# Shaping a nanobody against LAMTOR4

The starting design is a nanobody that lays its CDR3 loop along a strand of the target, late endosomal/lysosomal adaptor and MAPK and MTOR activator 4 (LAMTOR4) from Echinozoa. All structures and binding effects here are inferred by computation, not observed.

Target: MSVPPHNLENVPDQLGYLVLNQEGAVLSSAGDLENDERTARILLNMVRLACKVRISEDKLDFFKRLSVIFDSFLYVATISNHRIYISKRKLMPKDPVQA

Starting nanobody: QVQLQESGGGSVQPGGSLTLSCAASGYGMGWQGRGWFRQAPGKENEGVAAIWMNKWAGYYADSVKGRFTISRDNAKDTVYLRMNSLKPEDTAIYYCASIHYWQKWNFVFQYWGQGTQVTVSS

Folding the sequences together gives this model.
């Protein structure tokens, strides 16, 4: 599955976004996550742990999406072209991210 | 719903050891593993270690590799984090979270415990 283009501002129910390089520098941000370097480093570390966890011993099956779920919101992270794209979204009864 | 409870935190001197426990309870057996995360005052939340409940090998952050060992006991539905050679930098609240892999492509951290405090000071 290809990562959506860098038009993160059109994501439904999005509260904010971050775009990071692999070293954790914030390349772009908006909304709740605007210039939020602390949250960027937290999520980078979560992505790094997730990347170390192997899902299948027989193949290099890596996730296409990381979801970090809390009570009223979630983060969705994807990796494309050596960048990490993070969307903060409101968690609602019909959250489209989980469909 | 899965409910997670951490225990085993406390205070130790540098170089000391502690073992944390993460016990799961509840129905809805959709989760496949456990991970440990930590939050120190003034520092970022950090992933520490993770394990699948059907595997023996664990996965570790570089900052703890060689010092920490994650293990599981499926009869007790419990995951352990054995922490050796503790440093003041390991001082944090340690949280356990469930790990799931949905639809073969969506890696998920979801159910979180309440945390257990680990303090390393001389």
């Amino acid at each position: 599955m290809s990562v959506p283009p860098h038009n993160l501002e059109n994501v439904p129910d999005q509260l904010g976004y971050l775009v990071l390089n692999q070293e954790g520098a914030v390349l772009s941000s908006a909304g709740d996550l605007e210039n939020d370097e602390r949250t960027a480093r937290i999520l980078l570390n979560m992505v790094r742990l997730a990347c170390k966890v192997r899902i299948s011993e027989d193949k290099l099956d890596f996730f296409k999406r990381l979801s970090v779920i809390f009570d009223s919101f979630l983060y969705v992270a994807t990796i494309s072209n050596h960048r990490i794209y993070i969307s903060k979204r409101k968690l609602m009864p019909k959250d489209p991210v989980q469909a | 719903q899965v409910q997670l409870q951490e225990s085993g935190g406390g205070s130790v001197q540098p170089g000391g050891s502690l073992t944390l426990s993460c016990a799961a309870s509840g129905y809805g057996m959709g989760w496949q593993g456990r991970g440990w995360f930590r939050q120190a005052p003034g520092k970022e939340n950090e992933g520490v270690a993770a394990i699948w409940m059907n595997k023996w090998a664990g996965y570790y952050a570089d900052s703890v590799k060689g010092r920490f060992t994650i293990s599981r006991d499926n009869a007790k539905d419990t995951v352990y984090l054995r922490m050796n050679s503790l440093k003041p930098e390991d001082t944090a609240i340690y949280y356990c979270a469930s790990i799931h892999y949905w639809q073969k492509w969506n890696f998920v951290f979801q159910y979180w415990g309440q945390g257990t405090q680990v303090t390393v000071s001389s």

Numbering runs sequentially along each chain, not by an antibody scheme, and residues are the nanobody's unless marked as the target's. Trp105, Phe107 and Phe109 form backbone hydrogen bonds along the target's Lys64 to Ile69 stretch. Framework residues rest against a target helix, while Trp52 and Tyr59 of CDR2 meet the loop that follows it. Each step mutates the best design so far and is compared with it.

Step 1. What does Ala50Gly/Tyr101Lys do? Prediction: binding is sharply reduced. Ala50 only grazes target Leu49 and Val53, while Tyr101 lies against target Ile55 and Phe63. The variant has no reliable placement. A charge beside that greasy patch or a more flexible CDR2 could be responsible.

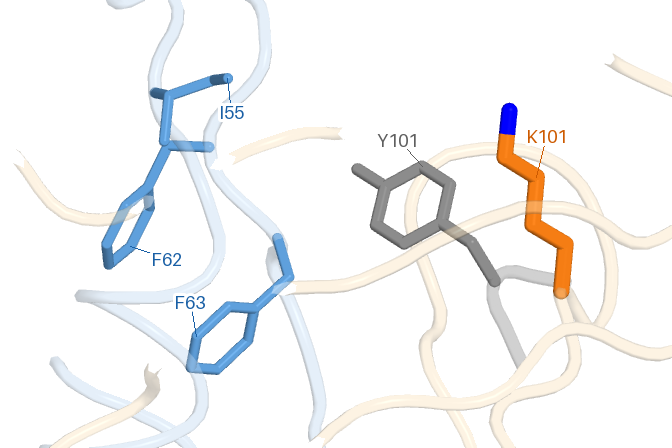
Tyr101Lys near target Ile55, Phe62 and Phe63, with the old side chain gray, the new one orange and target residues blue. Throughout, dashed lines are the polar contacts of just the one model drawn; some don't hold up in repeat predictions, and the text doesn't count them.

Step 2. How does Trp102Tyr/Asn106Ile fare? Prediction: it ranks far lower. Trp102 touches target Ile69, but the smaller tyrosine finds no lasting partner. Isoleucine cannot make Asn106's hydrogen bond to target Ser67 and only brushes target Arg65. Trp112 also loses its hydrogen bond, suggesting a wider loosening.

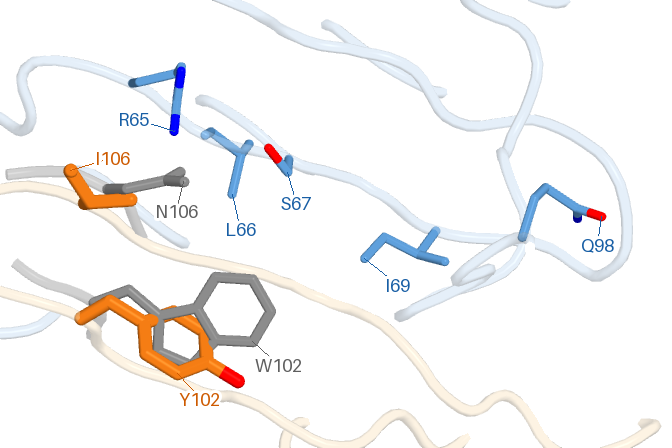
Asn106Ile and Trp102Tyr with target Arg65, Ser67 and Ile69.

Step 3. What comes of Lys55Tyr/Tyr101Leu/Phe107Gln? Prediction: a much weaker binder is expected. Lys55 has little contact to lose, and leucine keeps position 101 hydrophobic. Phe107, however, sits among target Ala50, Val53, Ile55, Phe63 and Leu66. Polar glutamine probably suits that pocket poorly, though the variant's placement is too uncertain to tell.

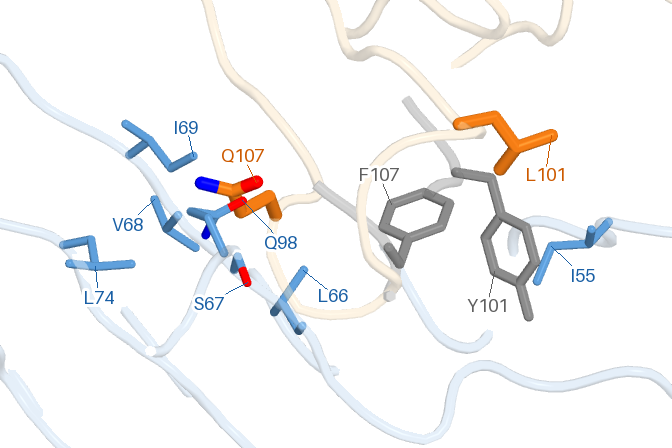
Phe107Gln and Tyr101Leu, overlaid on the earlier pose, with target Ile55, Leu66 and Val68.

Step 4. And Trp52Glu/Tyr59His/Phe109Val? Prediction: it underperforms badly in silico. Trp52 and Tyr59 cover the target loop around Val53, and Phe109 nestles against target Met46, Leu66 and Val68. Each replacement offers less hydrophobic surface, which may be why no dependable complex emerges.

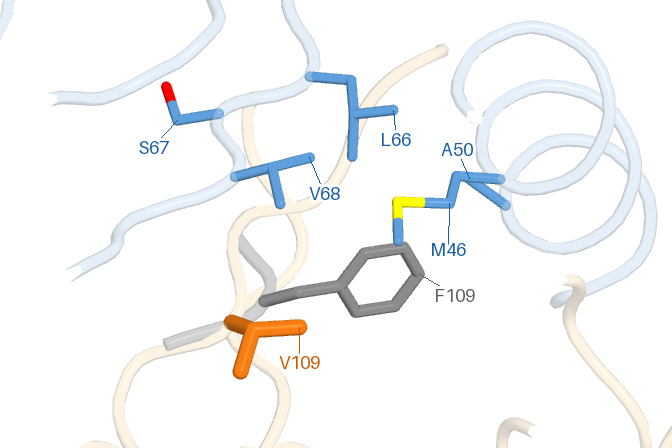
Phe109Val, overlaid on the earlier pose, with target Met46, Leu66 and Val68.

Step 5. What happens with Lys55Tyr/Tyr59Trp? Prediction: this is a far poorer binder. Both CDR2 side chains grow bulkier, including the one lying along target Lys52, Val53 and Arg54. Crowding is plausible, but without a trustworthy pose the contacts cannot explain the drop.

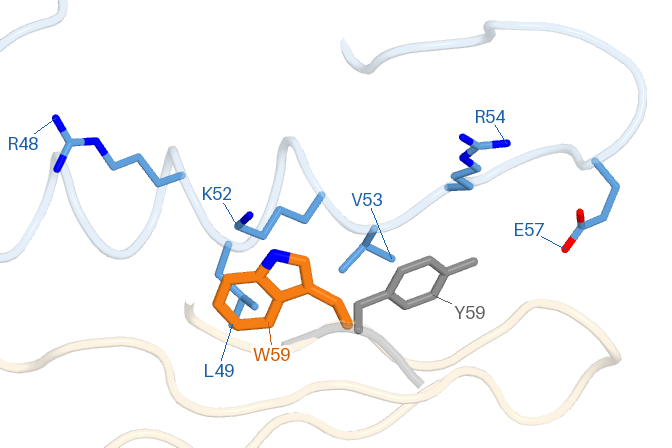
Tyr59Trp, overlaid on the earlier pose, with target Lys52, Val53 and Arg54.

Step 6. Where does Tyr59Phe/Tyr101Met land? Prediction: binding is improved, and this becomes the best design so far. Phe59 keeps the tyrosine's contacts, so the hydroxyl seems dispensable. Met101 holds target Ile55 but gives up target Phe63. Trp102 leaves target Ile69, while His100 and Val108 reach the target's tail at Pro96, with His100 also touching target Gln98. That new grip may explain the gain, though neither mutation can be credited alone.

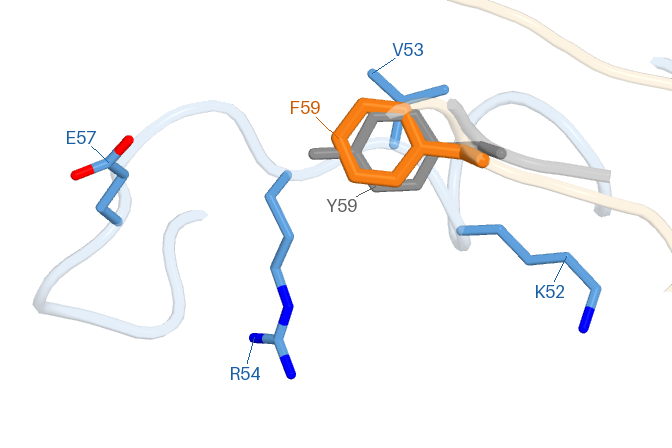
Tyr59Phe beside target Lys52, Val53 and Arg54.

Step 7. What is the effect of Gln110Met/Tyr111Phe? Prediction: the design ranks much lower. Gln110 and Tyr111 both hydrogen-bond to the backbone of target Gln98, and the replacements lack the polar groups to do so. Losing those links may be why the variant has no convincing pose.

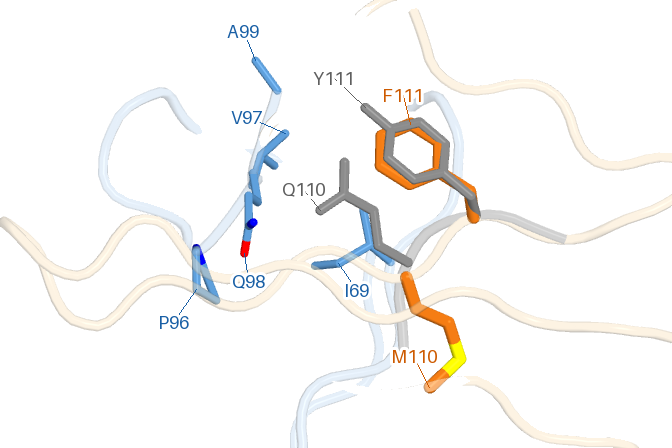
Gln110Met and Tyr111Phe, overlaid on the earlier pose, with target Ile69, Val97 and Gln98.

Step 8. How about Asn106Asp/Phe107Met/Gln110Thr? Prediction: a stronger binder is expected, and these mutations join those from step 6. Asp106 trades the hydrogen bond to target Ser67 for a salt bridge with target Arg65. Flexible, hydrophobic Met107 occupies the same pocket as phenylalanine and keeps the backbone pairing. Thr110 retains only target Ile69, while His100 and Trp102 now engage target Val97. The charge pair is an appealing explanation, but it is not tested alone.

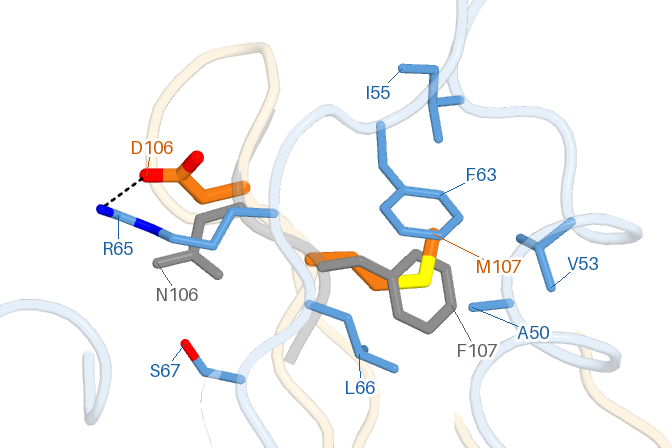
Phe107Met and Asn106Asp with target Val53, Phe63, Arg65 and Leu66.

Step 9. What does Val108Ile/Tyr111His change? Prediction: binding is essentially unchanged, so the step 8 design stays. Ile108 keeps target Ile69 and exchanges target Ser67 for target Val97. His111 drops the hydrogen bond to target Gln98, and His100 and Trp102 release target Val97. These tail contacts look negotiable, which tempers the explanation for step 7.

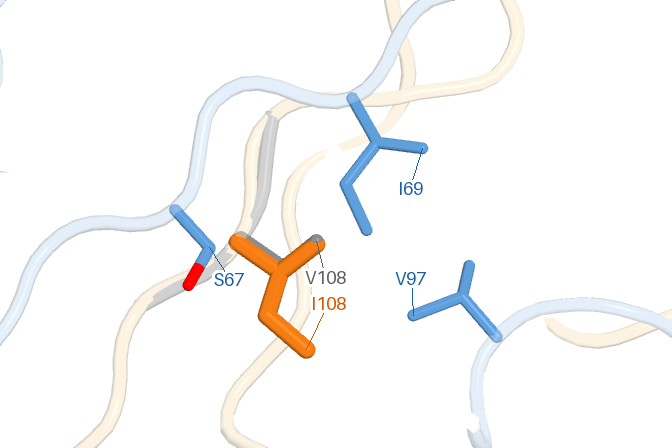
Val108Ile with target Ser67, Ile69 and Val97.

Step 10. How does Trp52Asp/Phe109Tyr compare? Prediction: it is a much poorer binder. Trp52 rests on target Val53 and hydrogen-bonds to the backbone of target Arg54, roles a short acid is ill equipped for. Tyr109 brings a hydroxyl to a hydrophobic site. Either could account for the lack of a well-defined complex.

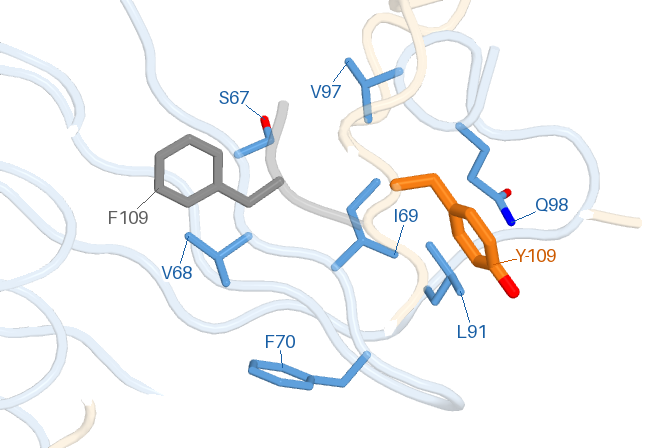
Phe109Tyr, overlaid on the earlier pose, with target Ser67, Val68 and Ile69.

Step 11. What follows from Trp102Tyr/Asp106Ala/Val108His? Prediction: the variant underperforms in silico. His108 keeps valine's partners, target Ser67 and Ile69. Ala106 forfeits the salt bridge to target Arg65, and Tyr102 loses tryptophan's hold on target Pro96 and Val97. As in step 2, changing positions 102 and 106 together leaves their costs entangled.

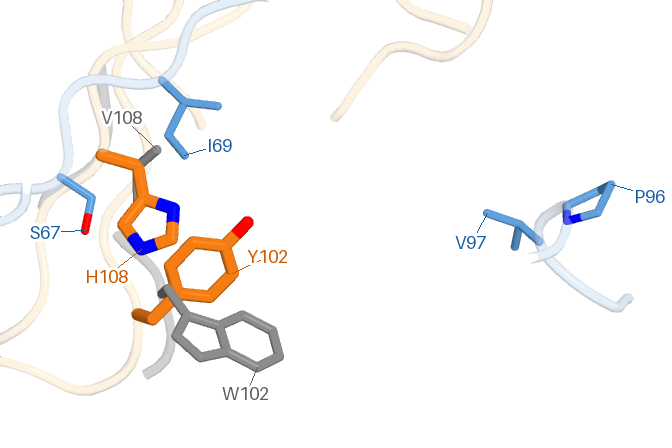
Val108His and Trp102Tyr with target Ser67, Ile69, Pro96 and Val97.

Step 12. What about Phe109Tyr/Tyr111Glu? Prediction: binding falls steeply. Phe109 is surrounded by target Met46, Ala50, Leu66 and Val68, and Tyr111 reaches target Gln98. The variant cannot be placed with any certainty. Since position 111 accepts histidine in step 9, suspicion leans toward burying the hydroxyl at 109, although glutamate's charge could also matter.

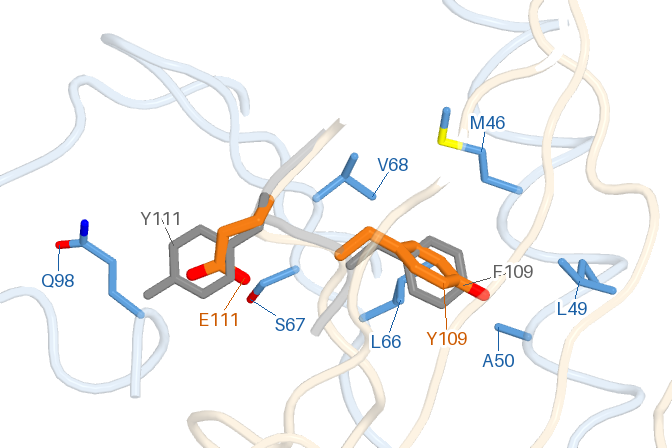
Phe109Tyr and Tyr111Glu, overlaid on the earlier pose, with target Met46, Leu66, Val68 and Gln98.

Step 13. Where does Phe59Tyr/Phe109Asn/Thr110Asp rank? Prediction: far below the best design so far. Tyr59 merely restores a starting residue. Asn109 puts an amide at the hydrophobic site by target Met46, and Asp110 puts a charge where threonine meets target Ile69. These are the likelier reasons that no credible pose appears.

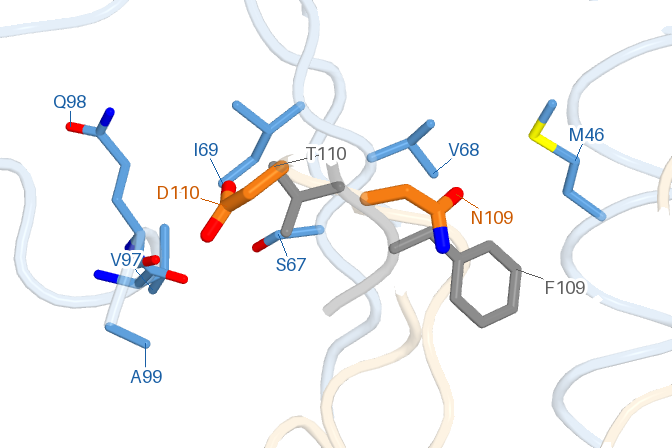
Phe109Asn and Thr110Asp, overlaid on the earlier pose, with target Met46, Val68 and Ile69.

Step 14. What does His100Met/Met101Leu bring? Prediction: the ranking holds about level, and the mutations are not kept. Met100 replaces a hydrogen bond to the backbone of target Val97 with nonpolar contact, and Leu101 touches target Ile55 as methionine does. Leucine's acceptance here suggests that the other mutations drive the loss in step 3.

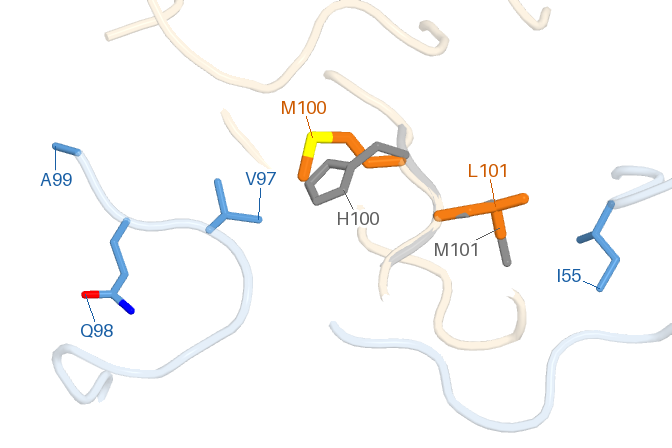
His100Met and Met101Leu with target Ile55 and Val97.

Step 15. How does Met107Trp/Phe109Met do? Prediction: a far weaker binder is expected. Both original residues combine backbone pairing with hydrophobic packing around target Ala50 and Leu66. The replacements are also hydrophobic, yet no reliable arrangement results. Shape probably matters too: tryptophan may overfill its pocket, and methionine lacks phenylalanine's flat ring.

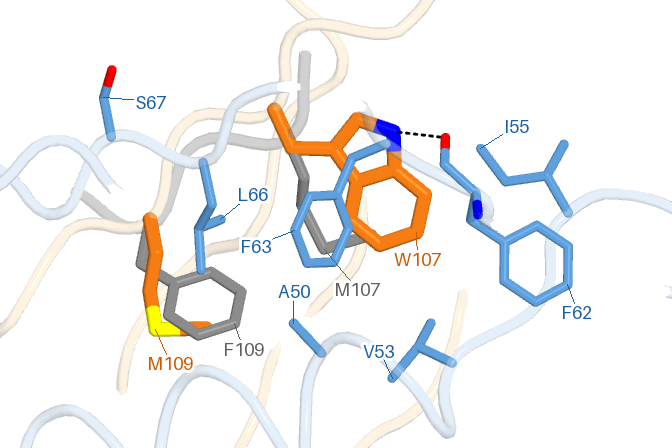
Met107Trp and Phe109Met, overlaid on the earlier pose, with target Ala50, Val53, Phe63 and Leu66.

Step 16. What results from Lys55Ala/Asp106Asn? Prediction: binding is reduced. In the best design so far, Lys55 forms a salt bridge with target Glu57, which alanine cannot replace. Asn106 regains the hydrogen bond to target Ser67 but loses the charge pairing with target Arg65. The bridges appear useful, though their shares cannot be separated.

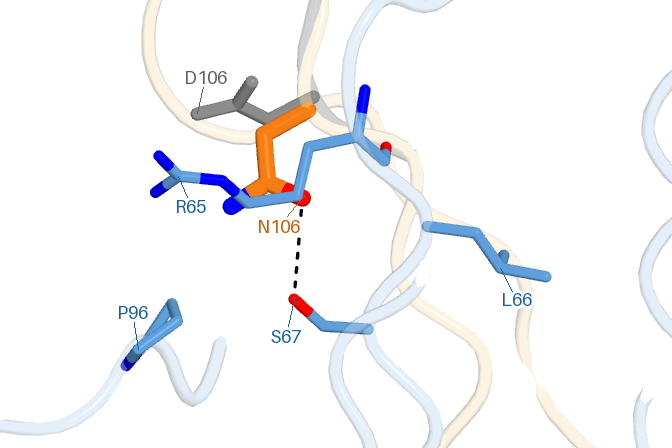
Asp106Asn with target Arg65, Leu66 and Ser67.

The best design overall comes from step 8 and carries Tyr59Phe/Tyr101Met/Asn106Asp/Phe107Met/Gln110Thr. It outperforms the start in silico, and its interface is modelled with confidence.

Final nanobody: QVQLQESGGGSVQPGGSLTLSCAASGYGMGWQGRGWFRQAPGKENEGVAAIWMNKWAGFYADSVKGRFTISRDNAKDTVYLRMNSLKPEDTAIYYCASIHMWQKWDMVFTYWGQGTQVTVSS

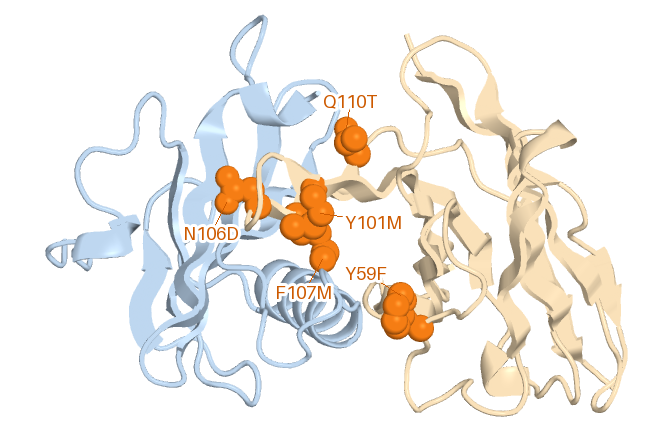
The whole final complex, with the target pale blue, the nanobody pale orange and side chains that differ from the start as orange spheres.

The predictions favor a CDR3 that pairs its backbone with the target's Lys64 to Ile69 stretch and tucks hydrophobic side chains between strand and helix. That means methionine or phenylalanine at 107 and phenylalanine at 109, where every variant with a replacement ranks far lower, though always alongside other mutations. Around this core, they favor Trp52 and Phe59 on the target loop, methionine or leucine at 101 against target Ile55, and Trp102 by the target's tail. Asp106 and Lys55 supply charges that complement target Arg65 and Glu57. Positions 100, 108 and 111 look more forgiving. The predictions argue against polar groups at 107 or 109, tryptophan at 107 or 59, acids at 52, and giving up both of those salt bridges.